# Designing a minibinder against a Rhizoctonia solani cytochrome domain

Our target was the cellobiose dehydrogenase-like cytochrome domain-containing protein from Rhizoctonia solani.

The target sequence: MKLLSSLNGSILALLMAAQCATAAIGGTFCSTPKLMCVTATQVGSNTFYNLSTTVSRENFGWMAVGFGDRMVGTPAVVVWPNSDNTISLAQRKATEHASPPIDPAPPRVATLREDLSTLAGTPSSVLFSMPSSGNATEMMVFAFGTSNPRSKDPGALLIRHVWVYHHTMNLSQTVPDQPTFSSS

The starting minibinder: GLVEVKSVTVKTTPNAYVLVDVPDLDPDNPDNERYVALPVKEDDFDKKGYAKLTPGEDDDVTIDEDKNEGTIEVIVLYPDGTLKLLKVKVNQ

In silico complex, binder last:
């Protein structure tokens, strides 16, 4: 009786522990100090990218993630706040070292998750999702700009970043909980 | 040419960070796009309110002297989350 009780309790505890251990899987990077953070979270067949900044709204021009090891030829997702507190998202691909034009055929289509994003104070947080690349690591280029495009046009001119960083992200780590579900 | 930076002189406040981009010799080379963060401490200030910031012994900071002409633009990140671009004097 005591042995059977113990086994049943252990099996139940194990199952509950396994359910509690289903924390989000992905990768994260933050500059030091935290000018910009990027957290990738694997959710089913999609990857959610949370781009956040502690920079004040006045100085938050735009943020970008390029999916490659260099700026020219790398597909990128660029996001920026608009004056009406909406968010613009554009997929760009540079052909030279200048404001990148719209990518006419991005390899993975980004979907802005404005419902999961917030521009209220620190940090401002912008989320988008993409079909997962299928890779255990992702080579990325992060960029931050202080000059807002002042246009919702996805082709708006981007003034050169003030910060850029190359990072290869390991997508198999435990990451802090992210808003990856609708709050409705 | 590339020269080593001994220090950066900045007029700012304590507890900020001064982010110095390494000059980009090839914008497609990841190693050339890193930055060095220099914390601003109360002990760094002279009587005129300028802080002299020295890179750590493990941080190599170089700039292209021909392109910068003795000053560079840096990002200053303040504790309250504000960010400013400043022109700062580079000491060799």
């Amino acid at each position: 009786m005591k042995l059977l009780s113990s086994l049943n309790g252990s099996i139940l505890a194990l199952l509950m522990a396994a359910q509690c251990a289903t924390a989000a899987i992905g990768g994260t990077f933050c500059s030091t100090p935290k000018l910009m953070c990027v957290t990738a979270t694997q959710v089913g067949s999609n990857t959610f990218y949370n781009l956040s900044t502690t920079v004040s709204r006045e100085n938050f021009g735009w943020m970008a993630v390029g999916f490659g090891d260099r700026m020219v030829g790398t597909p990128a997702v660029v996001v920026w706040p608009n004056s009406d507190n909406t968010i613009s998202l554009a997929q760009r691909k540079a052909t030279e070292h200048a404001s990148p034009p719209i990518d006419p055929a991005p390899p993975r289509v980004a979907t802005l998750r404005e419902d999961l994003s917030t521009l209220a104070g620190t940090p401002s947080s912008v989320l988008f999702s993409m079909p997962s690349s299928g890779n255990a690591t992702e080579m990325m280029v992060f960029a931050f700009g202080t000059s807002n495009p002042r246009s919702k046009d996805p082709g708006a001119l981007l003034i050169r970043h003030v910060w850029v960083y190359h990072h290869t992200m390991n997508l198999s780590q435990t990451v802090p909980d992210q808003p990856t579900f609708s709050s409705s | 040419g590339l020269v080593e930076v001994k220090s950066v002189t900045v007029k700012t406040t304590p507890n900020a960070y001064v982010l110095v981009d390494v000059p980009d010799l090839d914008p497609d080379n990841p190693d050339n796009e890193r930055y060095v963060a220099l914390p601003v401490k109360e002990d760094d200030f002279d009587k005129k309110g300028y802080a002299k910031l020295t890179p750590g012994e493990d941080d190599d900071v170089t700039i292209d002297e021909d392109k910068n002409e003795g000053t560079i633009e840096v990002i200053v990140l303040y504790p309250d989350g504000t960010l400013k671009l400043l022109k700062v004097k580079v000491n060799q």

Every structure and binding outcome here came from computed models of the complex, and none was measured.

## The binder's strands and neighboring loops

We began with P27I, in a binder loop, and L77E, on strand 7. All told, this candidate was predicted to bind the target more weakly than the starting design. Neither could be placed reliably on the target, so the comparison was uncertain and we had no contacts to explain it. The start remained our baseline, the best design so far.

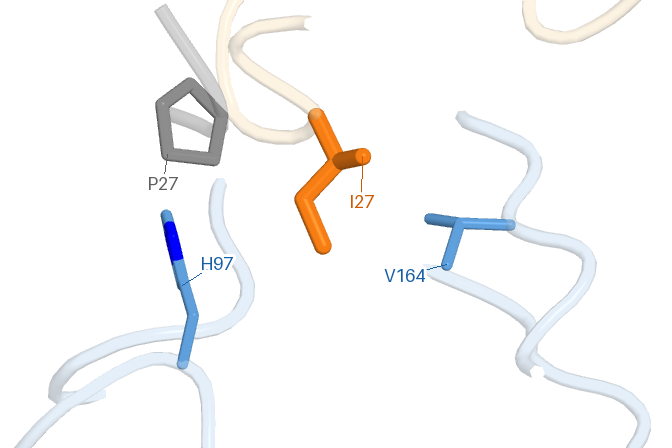
P27I is shown near target H97 and V164, with the old side chain in gray, the new one in orange and the target's residues in blue. These views use one predicted model apiece and draw its polar contacts as dashes; only those that persist from model to model count as bonds in the text.

Next came Y35F on strand 4 and T82K on strand 8. The pair was likely a large improvement in predicted binding. The binder now took up a defined position, with its F35 against target W163 and V164, while its K82 only grazed target S56, E58 and N59. Removing the tyrosine hydroxyl leaves a nonpolar ring, which plausibly suited those hydrophobic neighbors, though this candidate could not separate the two mutations. Both went into the new baseline.

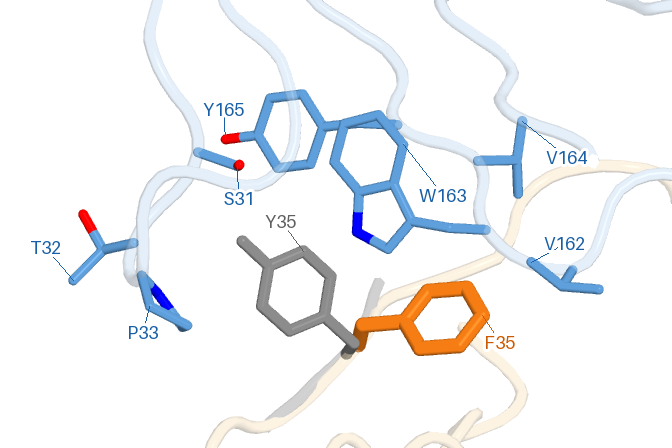
Y35F is shown with target S31 to P33 and V162 to Y165.

With A37T, also on strand 4, the modelled interaction with the target benefited. The alanine had only brushed target T32 and P33. Threonine rested against both and hydrogen-bonded to the backbone of T32, so its hydroxyl and methyl groups each had something to offer. That apparently outweighed the loss of packing between binder D31 and target M71, and between binder F35 and target V164. We carried T37 forward.

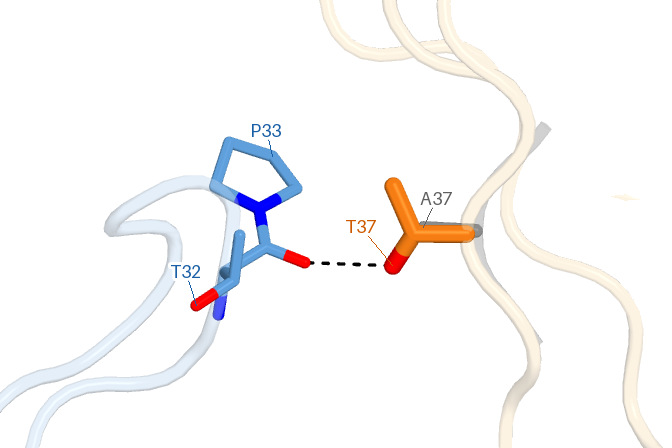
A37T is shown beside target T32 and P33.

Introduced into strand 3, Y17W gave a predicted affinity that was essentially conserved. Tyrosine and tryptophan both lay against target P33, as aromatic rings often do with proline. Elsewhere, binder D28, N29 and N32 lost hydrogen bonds to target R70, D69 and H166, respectively. The larger ring brought no net gain, and the baseline stayed.

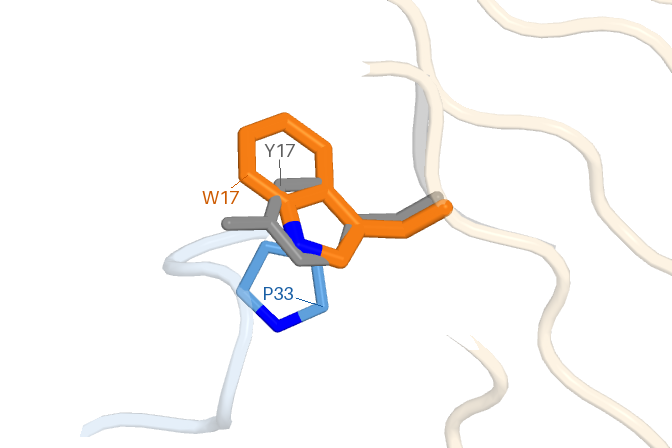
Y17W is shown beside target P33.

The candidate with N29Y, in a loop, and F35M was predicted to be a much weaker binder than the baseline. Binder N29 had hydrogen-bonded to the backbone of target D69, whereas tyrosine merely leaned on that residue. Methionine still reached target W163, but with a flexible chain in place of a flat ring. Binder D31 also lost its hydrogen bond and packing with target H97, and binder T37 came away from target P33. Either mutation could have been responsible, and we kept neither.

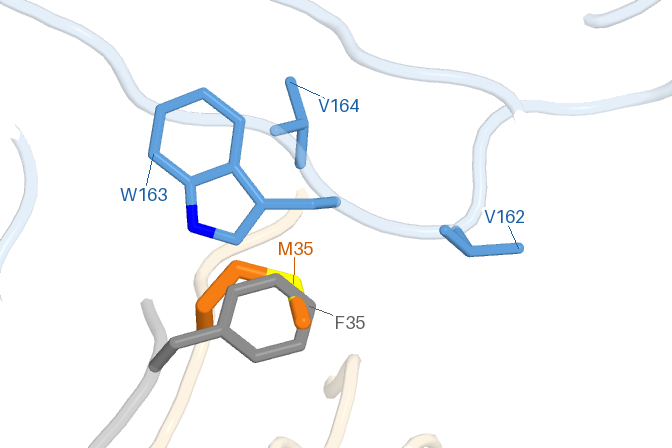
F35M is shown with target V162, W163 and V164.

After T13V, Y17W, Y78F and L85V together, the computed affinity was higher. Binder W17 now covered target T32 as well as P33, and V85, on strand 8, met target V162 just as leucine had. Neither position 13, in a loop, nor position 78, on strand 7, held a lasting target contact before or after. Meanwhile, binder N29 and N32 lost their hydrogen bonds to target D69 and H166, and binder T37 stopped packing on target P33.

These contacts did not clearly explain the gain. Y17W alone had made no difference, and the other mutations had not been tried separately, so none could take the credit. All four entered the baseline.

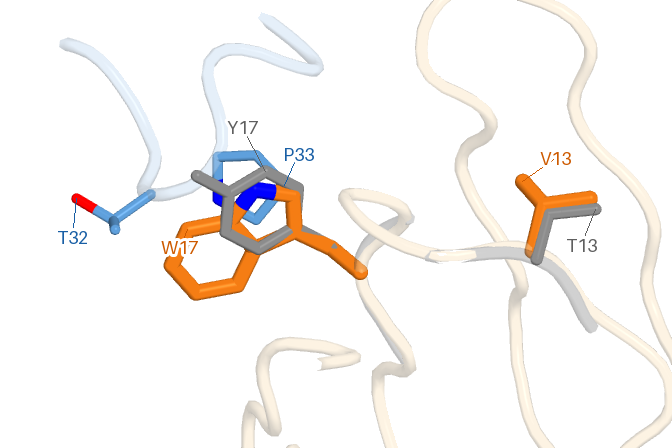
Y17W and T13V are shown with target T32 and P33.

## The binder's periphery

All told, the P55I candidate was expected to bind the target about as well as the baseline. This binder loop position made no persistent contact as either proline or isoleucine, so the extra hydrophobic surface presumably had nothing to meet. We stayed with proline.

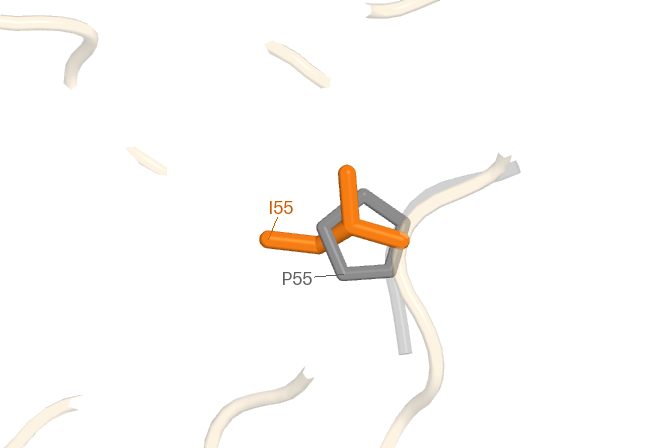
P55I is shown, with no target residue close enough to be drawn.

N15G, on strand 3, was likely a setback for predicted binding. Neither residue engaged the target steadily, yet binder V85 lost its contact with target V162. Glycine makes a backbone more flexible and tends to destabilize strands, so the effect may have been indirect. We retained N15.

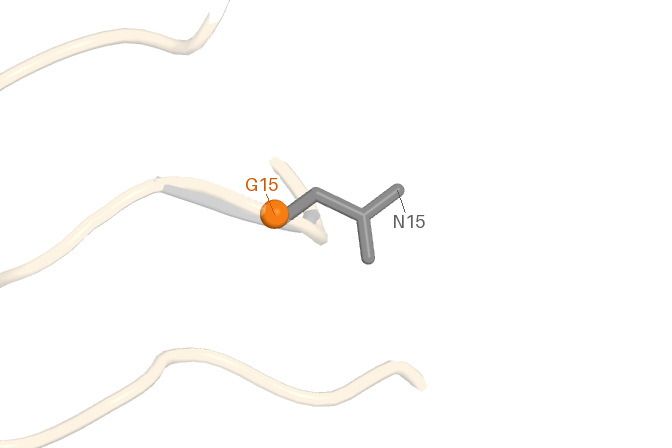
N15G is shown, with no target residue within drawing range.

## The surface around target V162 and W163

With V85T, the predicted interaction suffered. Binder V85 had sat against target V162, and threonine did not maintain that contact. The two side chains have nearly the same shape, but threonine replaces a methyl group with a hydroxyl. Since leucine had also packed here, the likely requirement was a nonpolar side chain. Valine stayed.

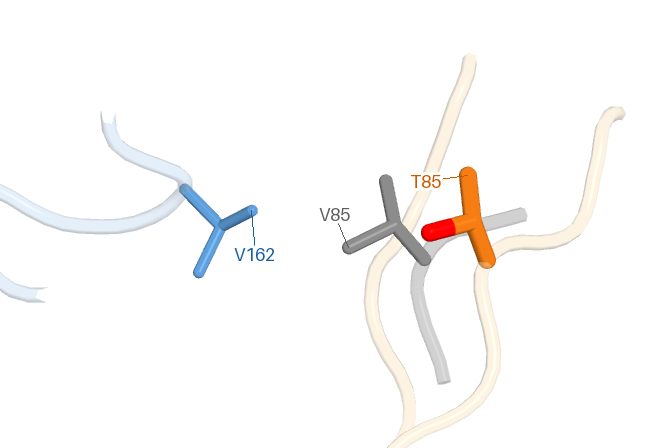
V85T is shown beside target V162.

Introduced into the baseline, the reversion F35Y gave a computed affinity that was compromised. Tyrosine kept the packing on target W163 and even added hydrogen bonds to the backbone of target V162 and V164. However, binder I75 lost its packing on V162. A hydroxyl must shed water to enter an interface, and the new bonds may not have repaid that cost and the disturbed packing. This candidate isolated position 35 and supported phenylalanine, which we kept.

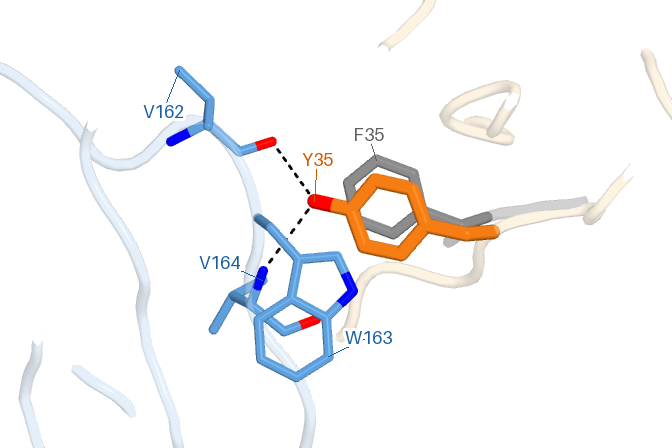
F35Y is shown with target V162, W163 and V164.

## Strand 8 and the binder loop around D28

The candidate combining D28E, I75V, G81E and L83V was predicted to be a far weaker binder than the baseline. It had no dependable placement on the target, so we could only consider what the original residues had done.

Binder D28, in a loop, had lain against target R70 and M71 and hydrogen-bonded to the backbone of M71 and V72. Binder I75, on strand 7, had covered target V162 and W163. On strand 8, G81 had formed backbone hydrogen bonds with target S56, while L83 had nestled among target L35, V55, N59 and T146, its backbone hydrogen-bonding to N59. Shorter hydrophobic side chains could have left gaps, and either glutamate could have upset a close backbone contact. We could not tell which mattered, and dropped all four.

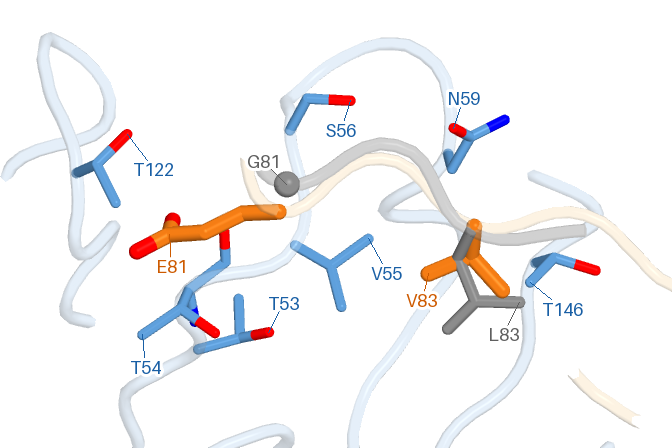
L83V and G81E, with the variant laid onto the baseline's pose, are shown near target T53 to S56, N59, T122 and T146.

After W17F, D28E, L77I and G81R, the predicted affinity was much lower, and again no reliable complex emerged. Binder W17 had rested on target T32 and P33, and binder L77 on target P33 and L35, so a smaller ring and a differently branched chain may have fitted less well. Like the previous candidate, this one lengthened D28 and put a long, charged side chain at G81, where the backbone approached target S56. That made both positions suspects without isolating either. The baseline stood.

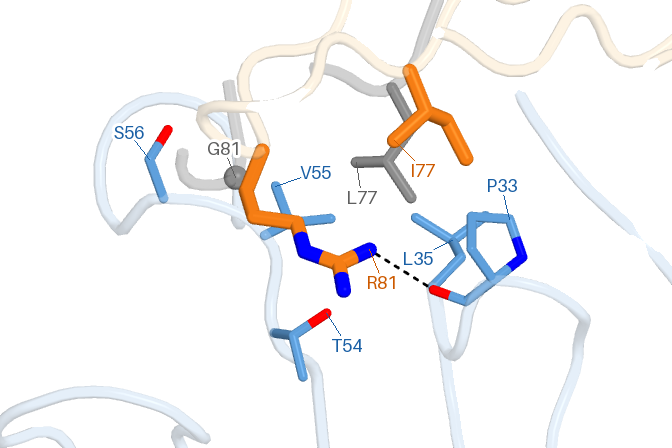
G81R and L77I are shown with target P33, L35, T54, V55 and S56.

All told, the L83P candidate was predicted to bind far more weakly. Leucine's contacts with target L35, V55, N59 and T146 gave way to a model with no trustworthy position for the binder. Proline lacks both leucine's reach and a backbone NH, and it fits poorly within strands, so it may have disturbed packing and backbone geometry together. We set it aside.

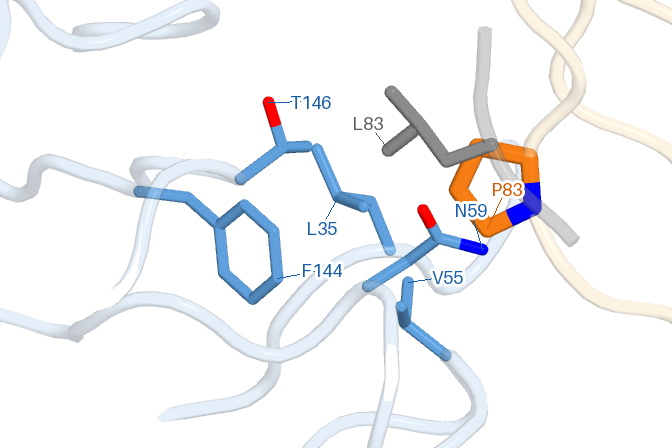
L83P is shown with target L35, V55, N59, F144 and T146.

L83W was likely a large setback in computed binding. Here too, the binder had no well-defined placement. Tryptophan is hydrophobic and keeps the backbone NH, but its broad, rigid rings were probably too bulky for the space leucine occupied between target L35, V55, N59 and T146. Leucine remained.

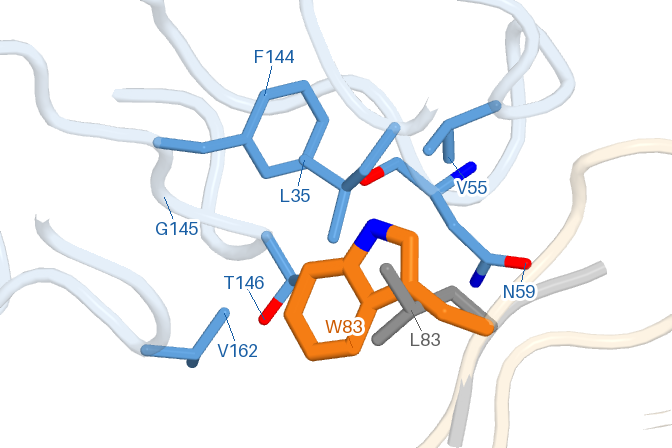
L83W, with the variant laid onto the baseline's pose, is shown among target L35, V55, N59, F144, G145, T146 and V162.

With P27H, N29Q, P30N and V85L, the modelled interaction suffered. In the binder loop, P27 had skimmed target H166, and N29 had skimmed target R70 and H166; neither replacement held a contact. Binder P30 had packed against H166, whereas asparagine only grazed target D69 and R70. Binder L85 still met target V162, but binder L83 lost touch with target L35. Removing two prolines may have loosened the loop, although the change on strand 8 could also have contributed. None was carried forward.

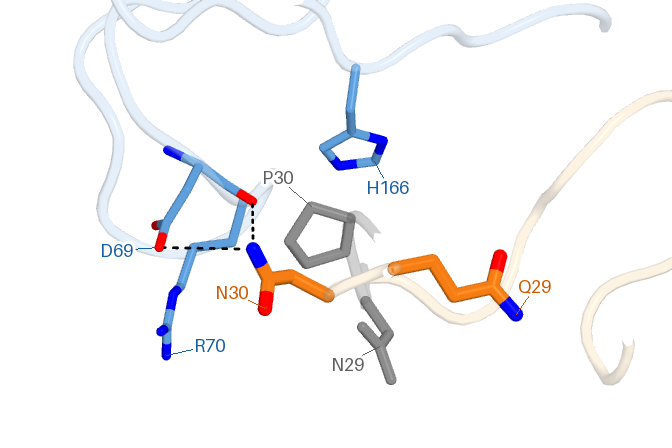
P30N and N29Q are shown with target D69, R70 and H166.

Introduced into strand 8, L83T gave a predicted affinity that was severely compromised, with no credible binding arrangement. Threonine is comfortable in strands, but it is shorter and more polar than leucine, and probably could not fill the space beside target L35 and V55. Taken with proline and tryptophan, it suggested that this site selected for both size and shape. The baseline kept L83.

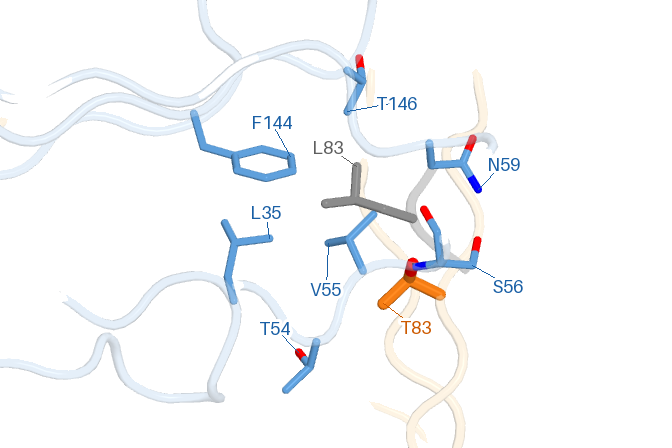
L83T is shown with target L35, T54, V55, S56, N59, F144 and T146.

## The interface as a whole

The best design overall carried T13V, Y17W, Y35F, A37T, Y78F, T82K and L85V. It was predicted to bind far better than the start, with a confidently modelled interface.

Its sequence: GLVEVKSVTVKTVPNAWVLVDVPDLDPDNPDNERFVTLPVKEDDFDKKGYAKLTPGEDDDVTIDEDKNEGTIEVIVLFPDGKLKVLKVKVNQ

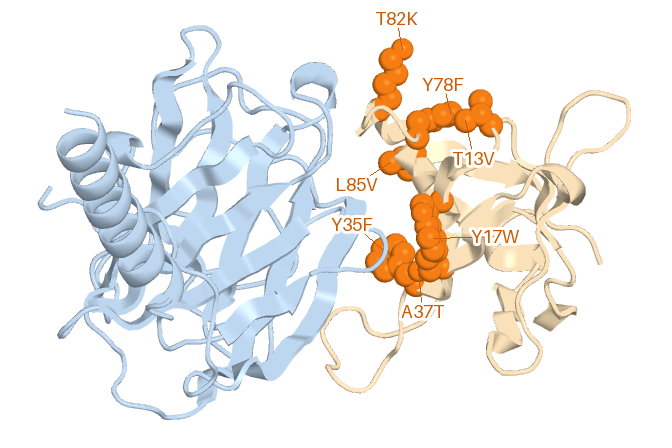
The whole final complex is shown with the target in pale blue, the binder in pale orange and the side chains that differ from the start as orange spheres.

So what did this target want? The predictions favored a largely hydrophobic face on the binder's strands. The clearest preference was for leucine at binder position 83, among target L35, V55, N59 and T146. Around target V162 and W163, they favored phenylalanine at binder position 35 and a nonpolar residue such as valine at 85, with I75 completing the patch. Target P33 was covered by binder L19, L77 and an aromatic ring at 17. Threonine did better than alanine at 37, although its packing on P33 did not persist.

Backbone hydrogen bonds accompanied this packing, from binder G81 to target S56 and from binder D28 to target M71 and V72, while binder P30 rested on target H166. Those residues looked worth preserving, though they were only changed alongside others. Binder R34 hydrogen-bonded to target H161 and packed on V164, but sat near the like-charged target R160, a possible weakness that went untested.

The predictions argued against proline, tryptophan or threonine at binder position 83, glycine at 15, and hydroxyl groups at 35 or 85, even where a hydroxyl made new hydrogen bonds.